# Designing a minibinder for a PaaI family thioesterase

The target is a PaaI family thioesterase from a Solirubrobacterales bacterium.

Target sequence: MALVHHELCFGCGRTNLFGLLLELEASRPGGLTGRCFLKQDHQGPERGTAHDGVISAAVSDAMALACGPGAMARELHVELLGTAPVGTFLEIEAELAQGGEPSQPDAGELIQAVATASAEGRLVARARGVYGLPEPG

Starting binder: GLVFKTKEAAVRELARLAEQLIVEVGLSEEVARNLRQNVARVQRMLREGADMTDDEFIAYVEEILRVLRRFLAEYRQ

Folding the sequences together gives this model.
């Protein structure tokens, strides 16, 4: 089963051709690894480099998928440590923070995840996110 | 190395594969409409030019094709 939110998602939607087309797979319990190709229309203010919002979207999408179906970001913290050239791959690692996913009967419980993004073997970003599940009906 | 020799050939294959996905996977009306709109935008980039070399444009389209081909392959499993 493919790890996608839905087919039009900017991060992982497989038919959103101008999105990131992020391809993720399970690497270990509670962890995901994957990549996306940084397209020329993903440039930020500096020509030839990806927008820092693009980097942020990639790590946020990966962390949300690691947290599970329906996870919605409440906080996103991104430390930008370098730049990533367009025309190359951004490598993503994401995992649940300490203890994995809690077993929670109540809606609204918060889940934490962390992620890194790398380009050409160089760390570009570290991220931490806080996610909640949507309230039932 | 690039698989396609021209921008036109790459975009022609993109249009073909997108329609194949719409039909074979049975994409919803909303998703299919959006995919067709995205292909039309790439066709416009071909006609009007983009701020890319020919090789950069072909590589751009080839990465899209790779993802769509994987989608179709995974559906068939």
């Amino acid at each position: 089963m493919a790890l996608v939110h839905h087919e039009l998602c900017f991060g992982c939607g497989r038919t959103n051709l101008f999105g990131l087309l992020l391809e993720l797979e399970a690497s270990r319990p509670g962890g995901l690894t994957g990549r996306c190709f940084l397209k020329q229309d993903h440039q930020g203010p500096e020509r030839g480099t990806a927008h820092d919002g693009v980097i942020s979207a990639a790590v946020s999408d990966a962390m949300a998928l690691a947290c599970g179906p329906g996870a919605m970001a409440r906080e996103l913290h991104v430390e930008l440590l370098g730049t990533a050239p367009v025309g190359t791959f951004l490598e993503i690692e994401a995992e649940l923070a300490q203890g994995g996913e809690p077993s929670q009967p109540d809606a609204g419980e918060l889940i934490q995840a962390v992620a890194t993004a790398s380009a050409e073997g160089r760390l570009v970003a570290r991220a931490r996110g806080v996610y909640g599940l949507p309230e039932p009906g | 190395g690039l698989v396609f020799k021209t921008k036109e050939a790459a975009v022609r294959e993109l249009a073909r594969l997108a329609e194949q996905l719409i039909v074979e996977v049975g994409l919803s009306e909303e998703v299919a409409r959006n995919l067709r709109q995205n292909v039309a935008r790439v066709q416009r980039m071909l006609r009007e030019g983009a701020d890319m070399t020919d090789d950069e444009f072909i590589a751009y389209v080839e990465e899209i094709l790779r993802v769509l081909r994987r989608f179709l392959a995974e559906y068939r499993q």

All structures and binding effects here come from computer prediction, so treat them as plausible estimates rather than measurements.

## 1. Candidate I64M

What does I64M, in the binder's helix 3, do to the starting design?

Result: It is predicted to bind better, and becomes the parent, the running best on which further mutations are made. Isoleucine touches the target's L17, while methionine also reaches F18. Elsewhere, binder L14 gains contact with target L17, and binder V67 with target R14. A flexible, unbranched side chain probably fits this hydrophobic loop more closely.

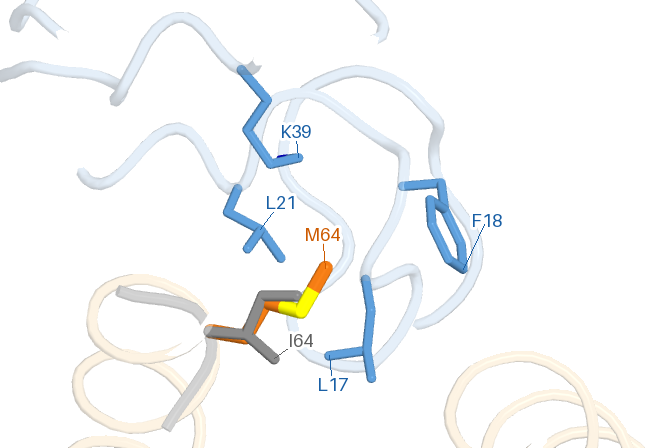
I64M near target L17, F18, L21 and K39, with the old side chain gray, the new one orange and target residues blue. Here and below, any dashes link polar atoms that lie close in one sampled model; a bond that most other predictions lack is treated as absent in the text.

## 2. Candidate F71D

How does F71D, farther along helix 3, fare?

Result: It ranks far lower, so the parent stays. Phenylalanine lies against the target's E7, R14 and T15, but aspartate keeps only R14. Placing a short acid near the acidic E7, with little contact to compensate, is the likely cost.

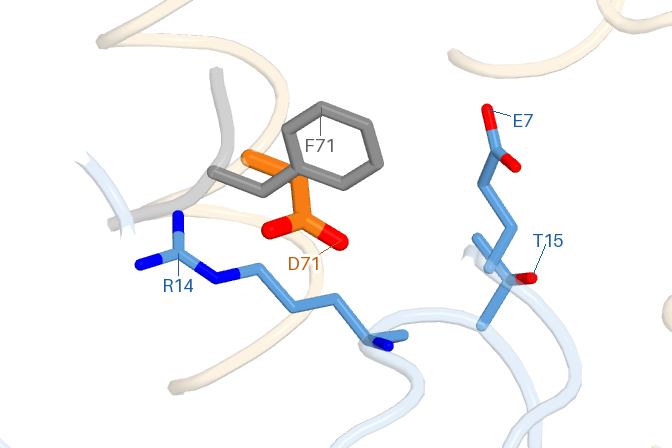
F71D beside target E7, R14 and T15.

## 3. Candidate N34E/M64F/F71Y

What happens with N34E in helix 2, plus M64F and F71Y in helix 3?

Result: The predicted effect is strongly negative, and the mutations are dropped. Binder E34 still touches target L8, F64 adds target K39, and Y71 adds a hydrogen bond to target E7. However, binder L14 and M45 lose the target's L17 and F18, respectively. A rigid ring at 64 may disturb that packing, but no mutation can be singled out.

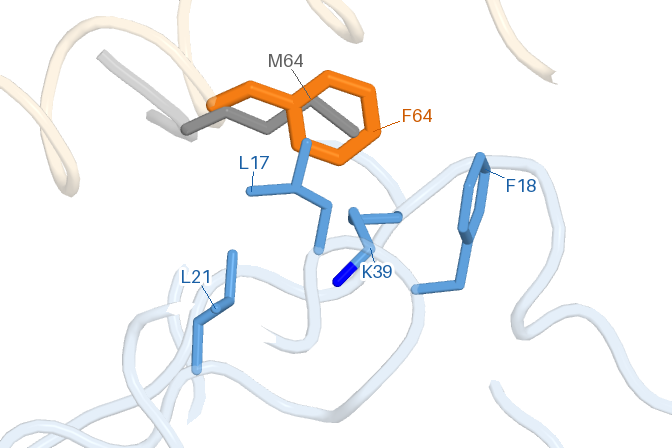
M64F with target L17, F18, L21 and K39.

## 4. Candidate L14Y/V31R/V39Y

What follows from L14Y in helix 1, with V31R and V39Y in helix 2?

Result: This candidate is predicted to bind much worse and is set aside. In the parent, binder L14 touches target L17, V39 grazes it, and V31 sits against target E7, L8 and T15. The candidate cannot be placed reliably on the target, so its contacts are unknown. Every replacement is larger and more polar, which may crowd the interface or disturb the binder's fold.

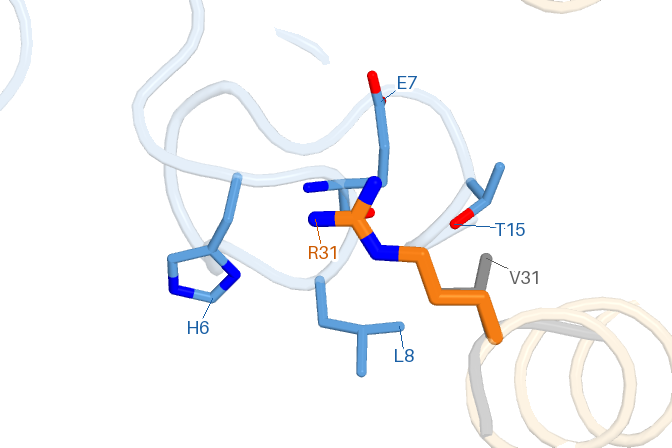
V31R laid onto the parent's pose, near target H6, E7, L8 and T15.

## 5. Candidate F71R

How does F71R in helix 3 compare with the parent?

Result: The two rank about equally, and the parent keeps F71. Arginine gives up the target's T15, stays against R14 and forms a salt bridge with E7, while binder L68 picks up T15. The charge pair plausibly offsets the lost ring, something aspartate could not offer.

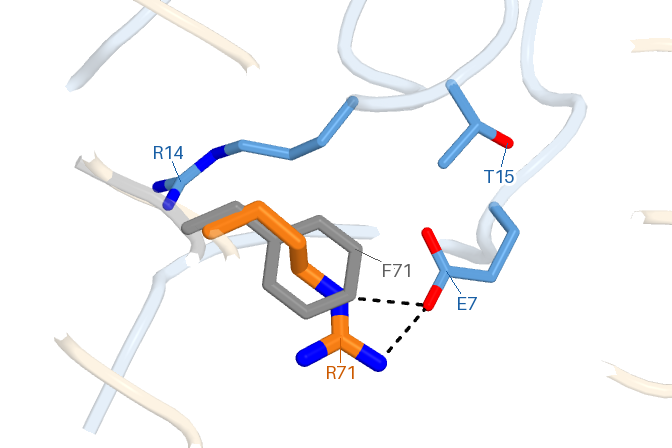
F71R beside target E7, R14 and T15.

## 6. Candidate M52Q

What is the effect of M52Q, in the binder's loop between helices 2 and 3?

Result: It is predicted to destabilize the complex and is not kept. Both side chains touch the target's Q40, and binder Y60 even gains target F18, so the contacts do not explain the decline. Methionine's less polar surface may simply suit this spot better.

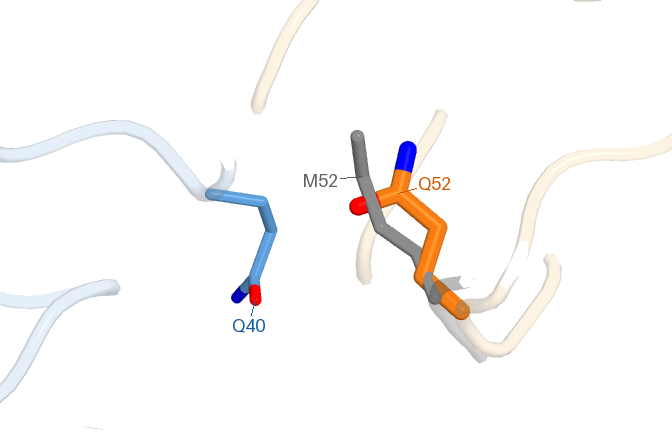
M52Q next to target Q40.

## 7. Candidate N34G/E56D/E63K

How does N34G in helix 2 fare together with E56D and E63K in helix 3?

Result: The combination ranks much lower, leaving the parent in place. Beforehand, binder N34 touches target L8, E56 brushes target Q40, and E63 rests on target F37 and F89, near E23. Afterward, the binder's position is too uncertain to assign contacts. Glycine removes a side chain and tends to weaken helices, and lysine reverses a charge, but their effects cannot be separated.

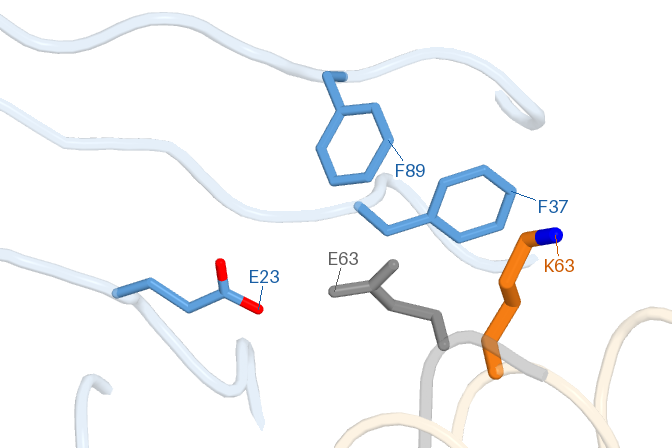
E63K near target E23, F37 and F89.

## 8. Candidate R41V

What does R41V in helix 2 change?

Result: Predicted binding is essentially unchanged, and the parent retains R41. Valine touches the target's F18, as arginine does. Binder M45 loses F18, but Y60 gains it and E56 settles against target Q40. In this parent, a small nonpolar side chain appears sufficient at 41.

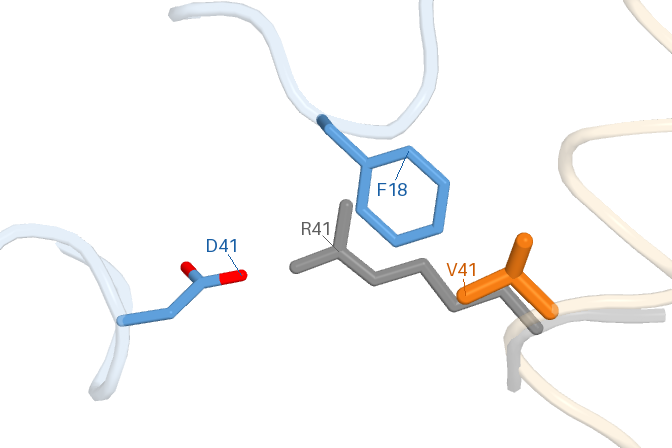
R41V with target F18 and D41.

## 9. Candidate E56D/Y60D/F71R

What comes of combining E56D, Y60D and F71R, all in helix 3?

Result: This candidate is predicted to bind far better and becomes the parent, carrying I64M along. Binder Y60 touched the target's K39 and hydrogen-bonded to its D41. The new D60 keeps K39, contacts Q40 and hydrogen-bonds to the Q40 backbone. Binder D56 now sits more fully against Q40, and R71 again trades target T15 for a salt bridge with E7.

Elsewhere, binder R41 forms a salt bridge with target D41 and binder L68 gains target T15, although binder N38 loses its hydrogen bond to the target's L17 backbone. A small acid at 60 may suit the backbone and nearby lysine while freeing target D41 for a new partner, but this comparison alone cannot divide the credit.

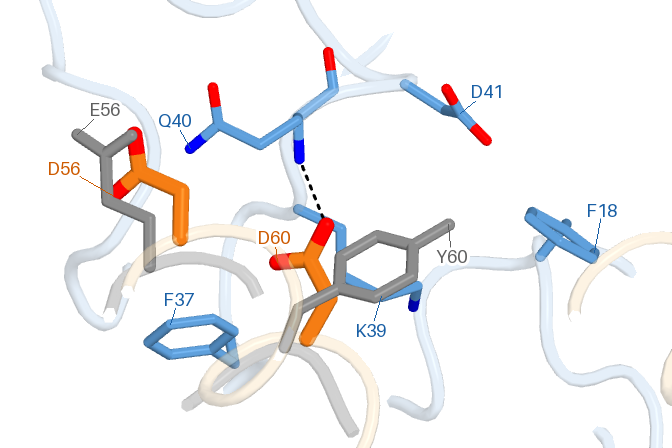
Y60D and E56D among target F18, F37, K39, Q40 and D41.

## 10. Candidate L14F/E30Y/E63N

How does the parent respond to L14F, E30Y and E63N, one in each helix?

Result: Predicted binding is much worse, so none is adopted. Binder F14 and Y30 keep their predecessors' partners, target L17 and L8. Binder N63 escapes the like charge of target E23 and keeps F37, but loses F89. Binder L68 also loses target T15, and R70 no longer lies against target E23. The added rings may shift the fit, though the cause remains unresolved.

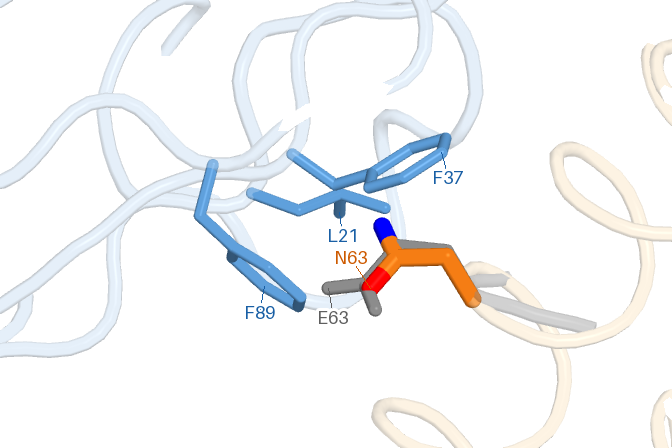
E63N near target L21, F37 and F89.

## 11. Candidate L35V/R41L/A59M

What happens with L35V and R41L in helix 2, plus A59M in helix 3?

Result: They are predicted to destabilize the complex greatly, and the parent stands. The shorter binder V35 keeps target T15 but no longer reaches L17. Binder L41 keeps target F18 but cannot form the salt bridge with D41. Binder M59 makes fuller contact with target F37 than alanine did. The losses plausibly outweigh that gain, though neither is tested alone.

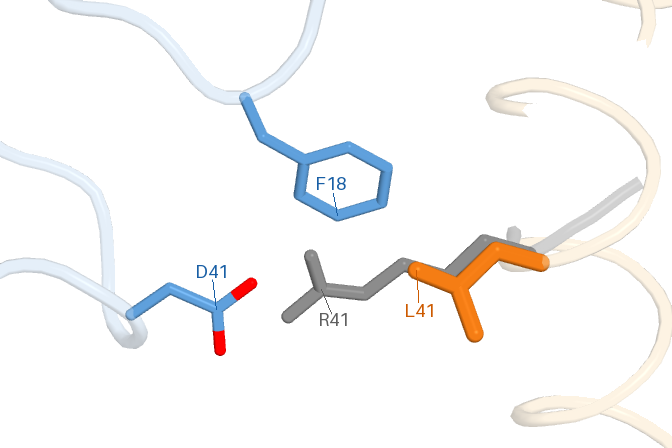
R41L with target F18 and D41.

## 12. Candidate V31K

What is the effect of V31K in helix 2?

Result: It ranks far below the parent and is discarded. Valine nestles against the target's E7, L8 and T15, whereas lysine touches only E7. Binder E30, N38 and L68 lose target L8, F18 and T15, respectively, although N38 regains its hydrogen bond to the L17 backbone. This site seems to need a compact nonpolar side chain, consistent with the poor showing of the candidate containing V31R.

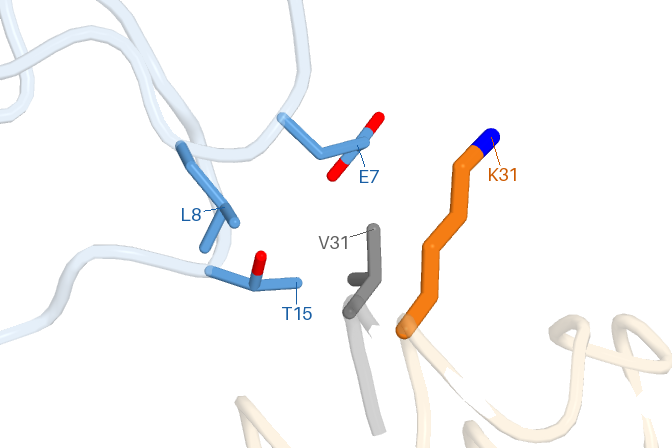
V31K beside target E7, L8 and T15.

## 13. Candidate D56E

What does D56E, restoring the original residue in helix 3, do?

Result: The predicted effect is neutral, and D56 stays. Either acid touches the target's Q40. This candidate differs from candidate 5 only by Y60D, yet keeps pace with the much improved parent. That points to Y60D as the main source of the gain in candidate 9, at least with R71 present.

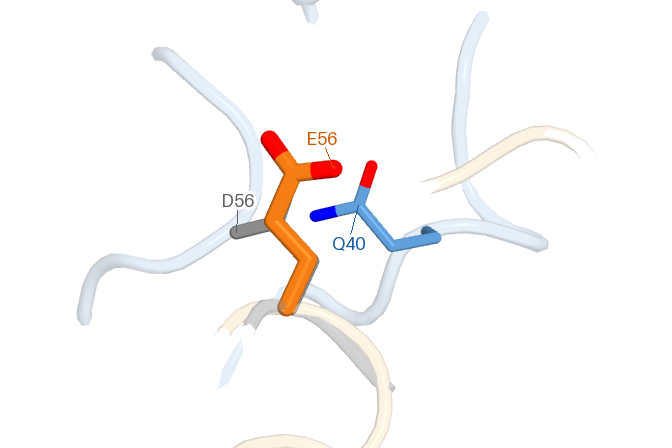
D56E next to target Q40.

## 14. Candidate D56R

How does D56R fare at the same position?

Result: It is predicted to bind worse, so the parent is unchanged. Arginine still touches the target's Q40, and the contacts offer no clear explanation. Since both acids perform alike, the positive charge or extra bulk is the likely drawback.

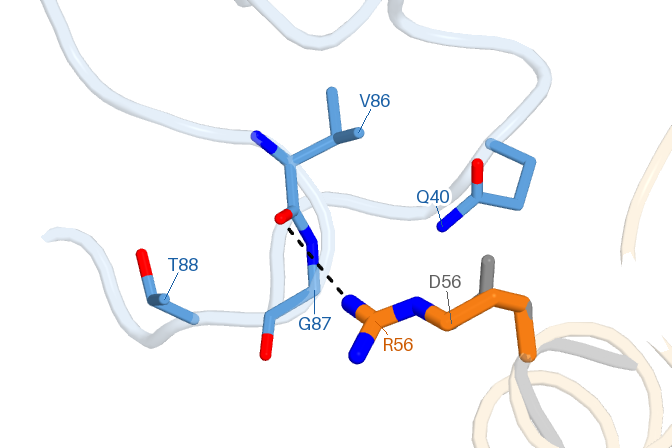
D56R near target Q40, V86, G87 and T88.

## 15. Candidate E74V

What follows from E74V, near the end of helix 3?

Result: The ranking hardly moves, and E74 is retained. The salt bridge to the target's R14 disappears, and valine finds no lasting partner. Binder V31 also loses target T15, and R70 loses some contact with target E23. The bridge probably contributes little, as is common where water competes for charged groups.

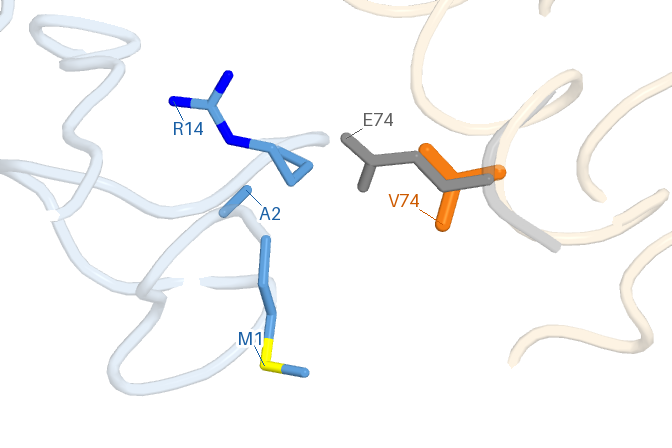
E74V near target M1, A2 and R14.

## 16. Candidate R70T

What does R70T in helix 3 change?

Result: It ranks level with the parent, which keeps R70. Arginine forms a salt bridge with the target's E23 but also lies near the positive R14, while threonine only grazes E23. Losing an attraction and a repulsion together may leave little net change.

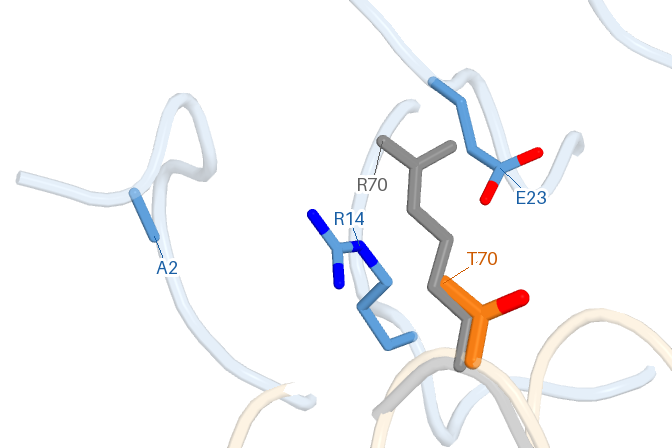
R70T with target A2, R14 and E23.

## 17. Candidate E63A

How does E63A in helix 3 compare with the parent?

Result: It is predicted to bind about equally well and is not carried forward. Alanine keeps the target's F37, gives up F89 and removes the like charge near E23. Binder R66 takes over F89, and V67 gains target E23 as R70 loses some contact there. Neighbors seem to compensate, suggesting that losing glutamate does not by itself explain candidates 7 and 10.

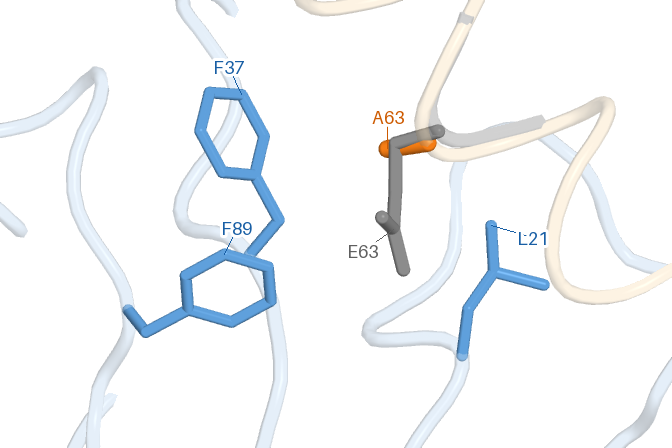
E63A near target L21, F37 and F89.

## What the predictions favor

The best design overall is candidate 9. It carries E56D/Y60D/I64M/F71R and is predicted to bind far better than the starting binder, with a confidently modelled interface.

Final binder: GLVFKTKEAAVRELARLAEQLIVEVGLSEEVARNLRQNVARVQRMLREGADMTDDDFIADVEEMLRVLRRRLAEYRQ

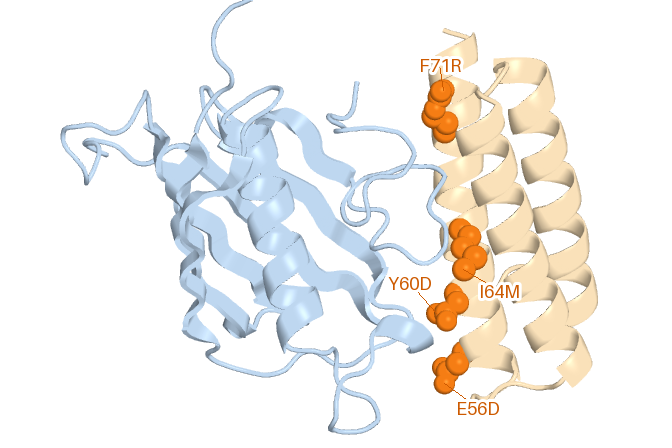
The final complex, with the target pale blue, the binder pale orange and side chains that differ from the start as orange spheres.

The predictions favor close, mostly nonpolar coverage of the target's L17 and F18. Binder L14, L35, N38, V42, M45, M64 and L68 supply it, with methionine preferred over isoleucine at 64. Against target L8 and T15, they favor a compact hydrophobic residue such as valine at binder position 31.

Around target K39, Q40 and D41, they favor aspartate at binder position 60, modelled with a backbone hydrogen bond and accompanied by a salt bridge from binder R41. Either acid serves at 56, and methionine is preferred over glutamine at 52. Near target E7, binder position 71 accepts phenylalanine or arginine. Positions 63, 70 and 74 each tolerate a smaller, uncharged residue, so a modelled salt bridge is not necessarily an important one.

The predictions argue against lysine at binder position 31, arginine at 56 and aspartate at 71. With less certainty, because these mutations come only in combinations, they also discourage aromatic rings at 14 and 64, glycine at 34 and a shorter side chain at 35.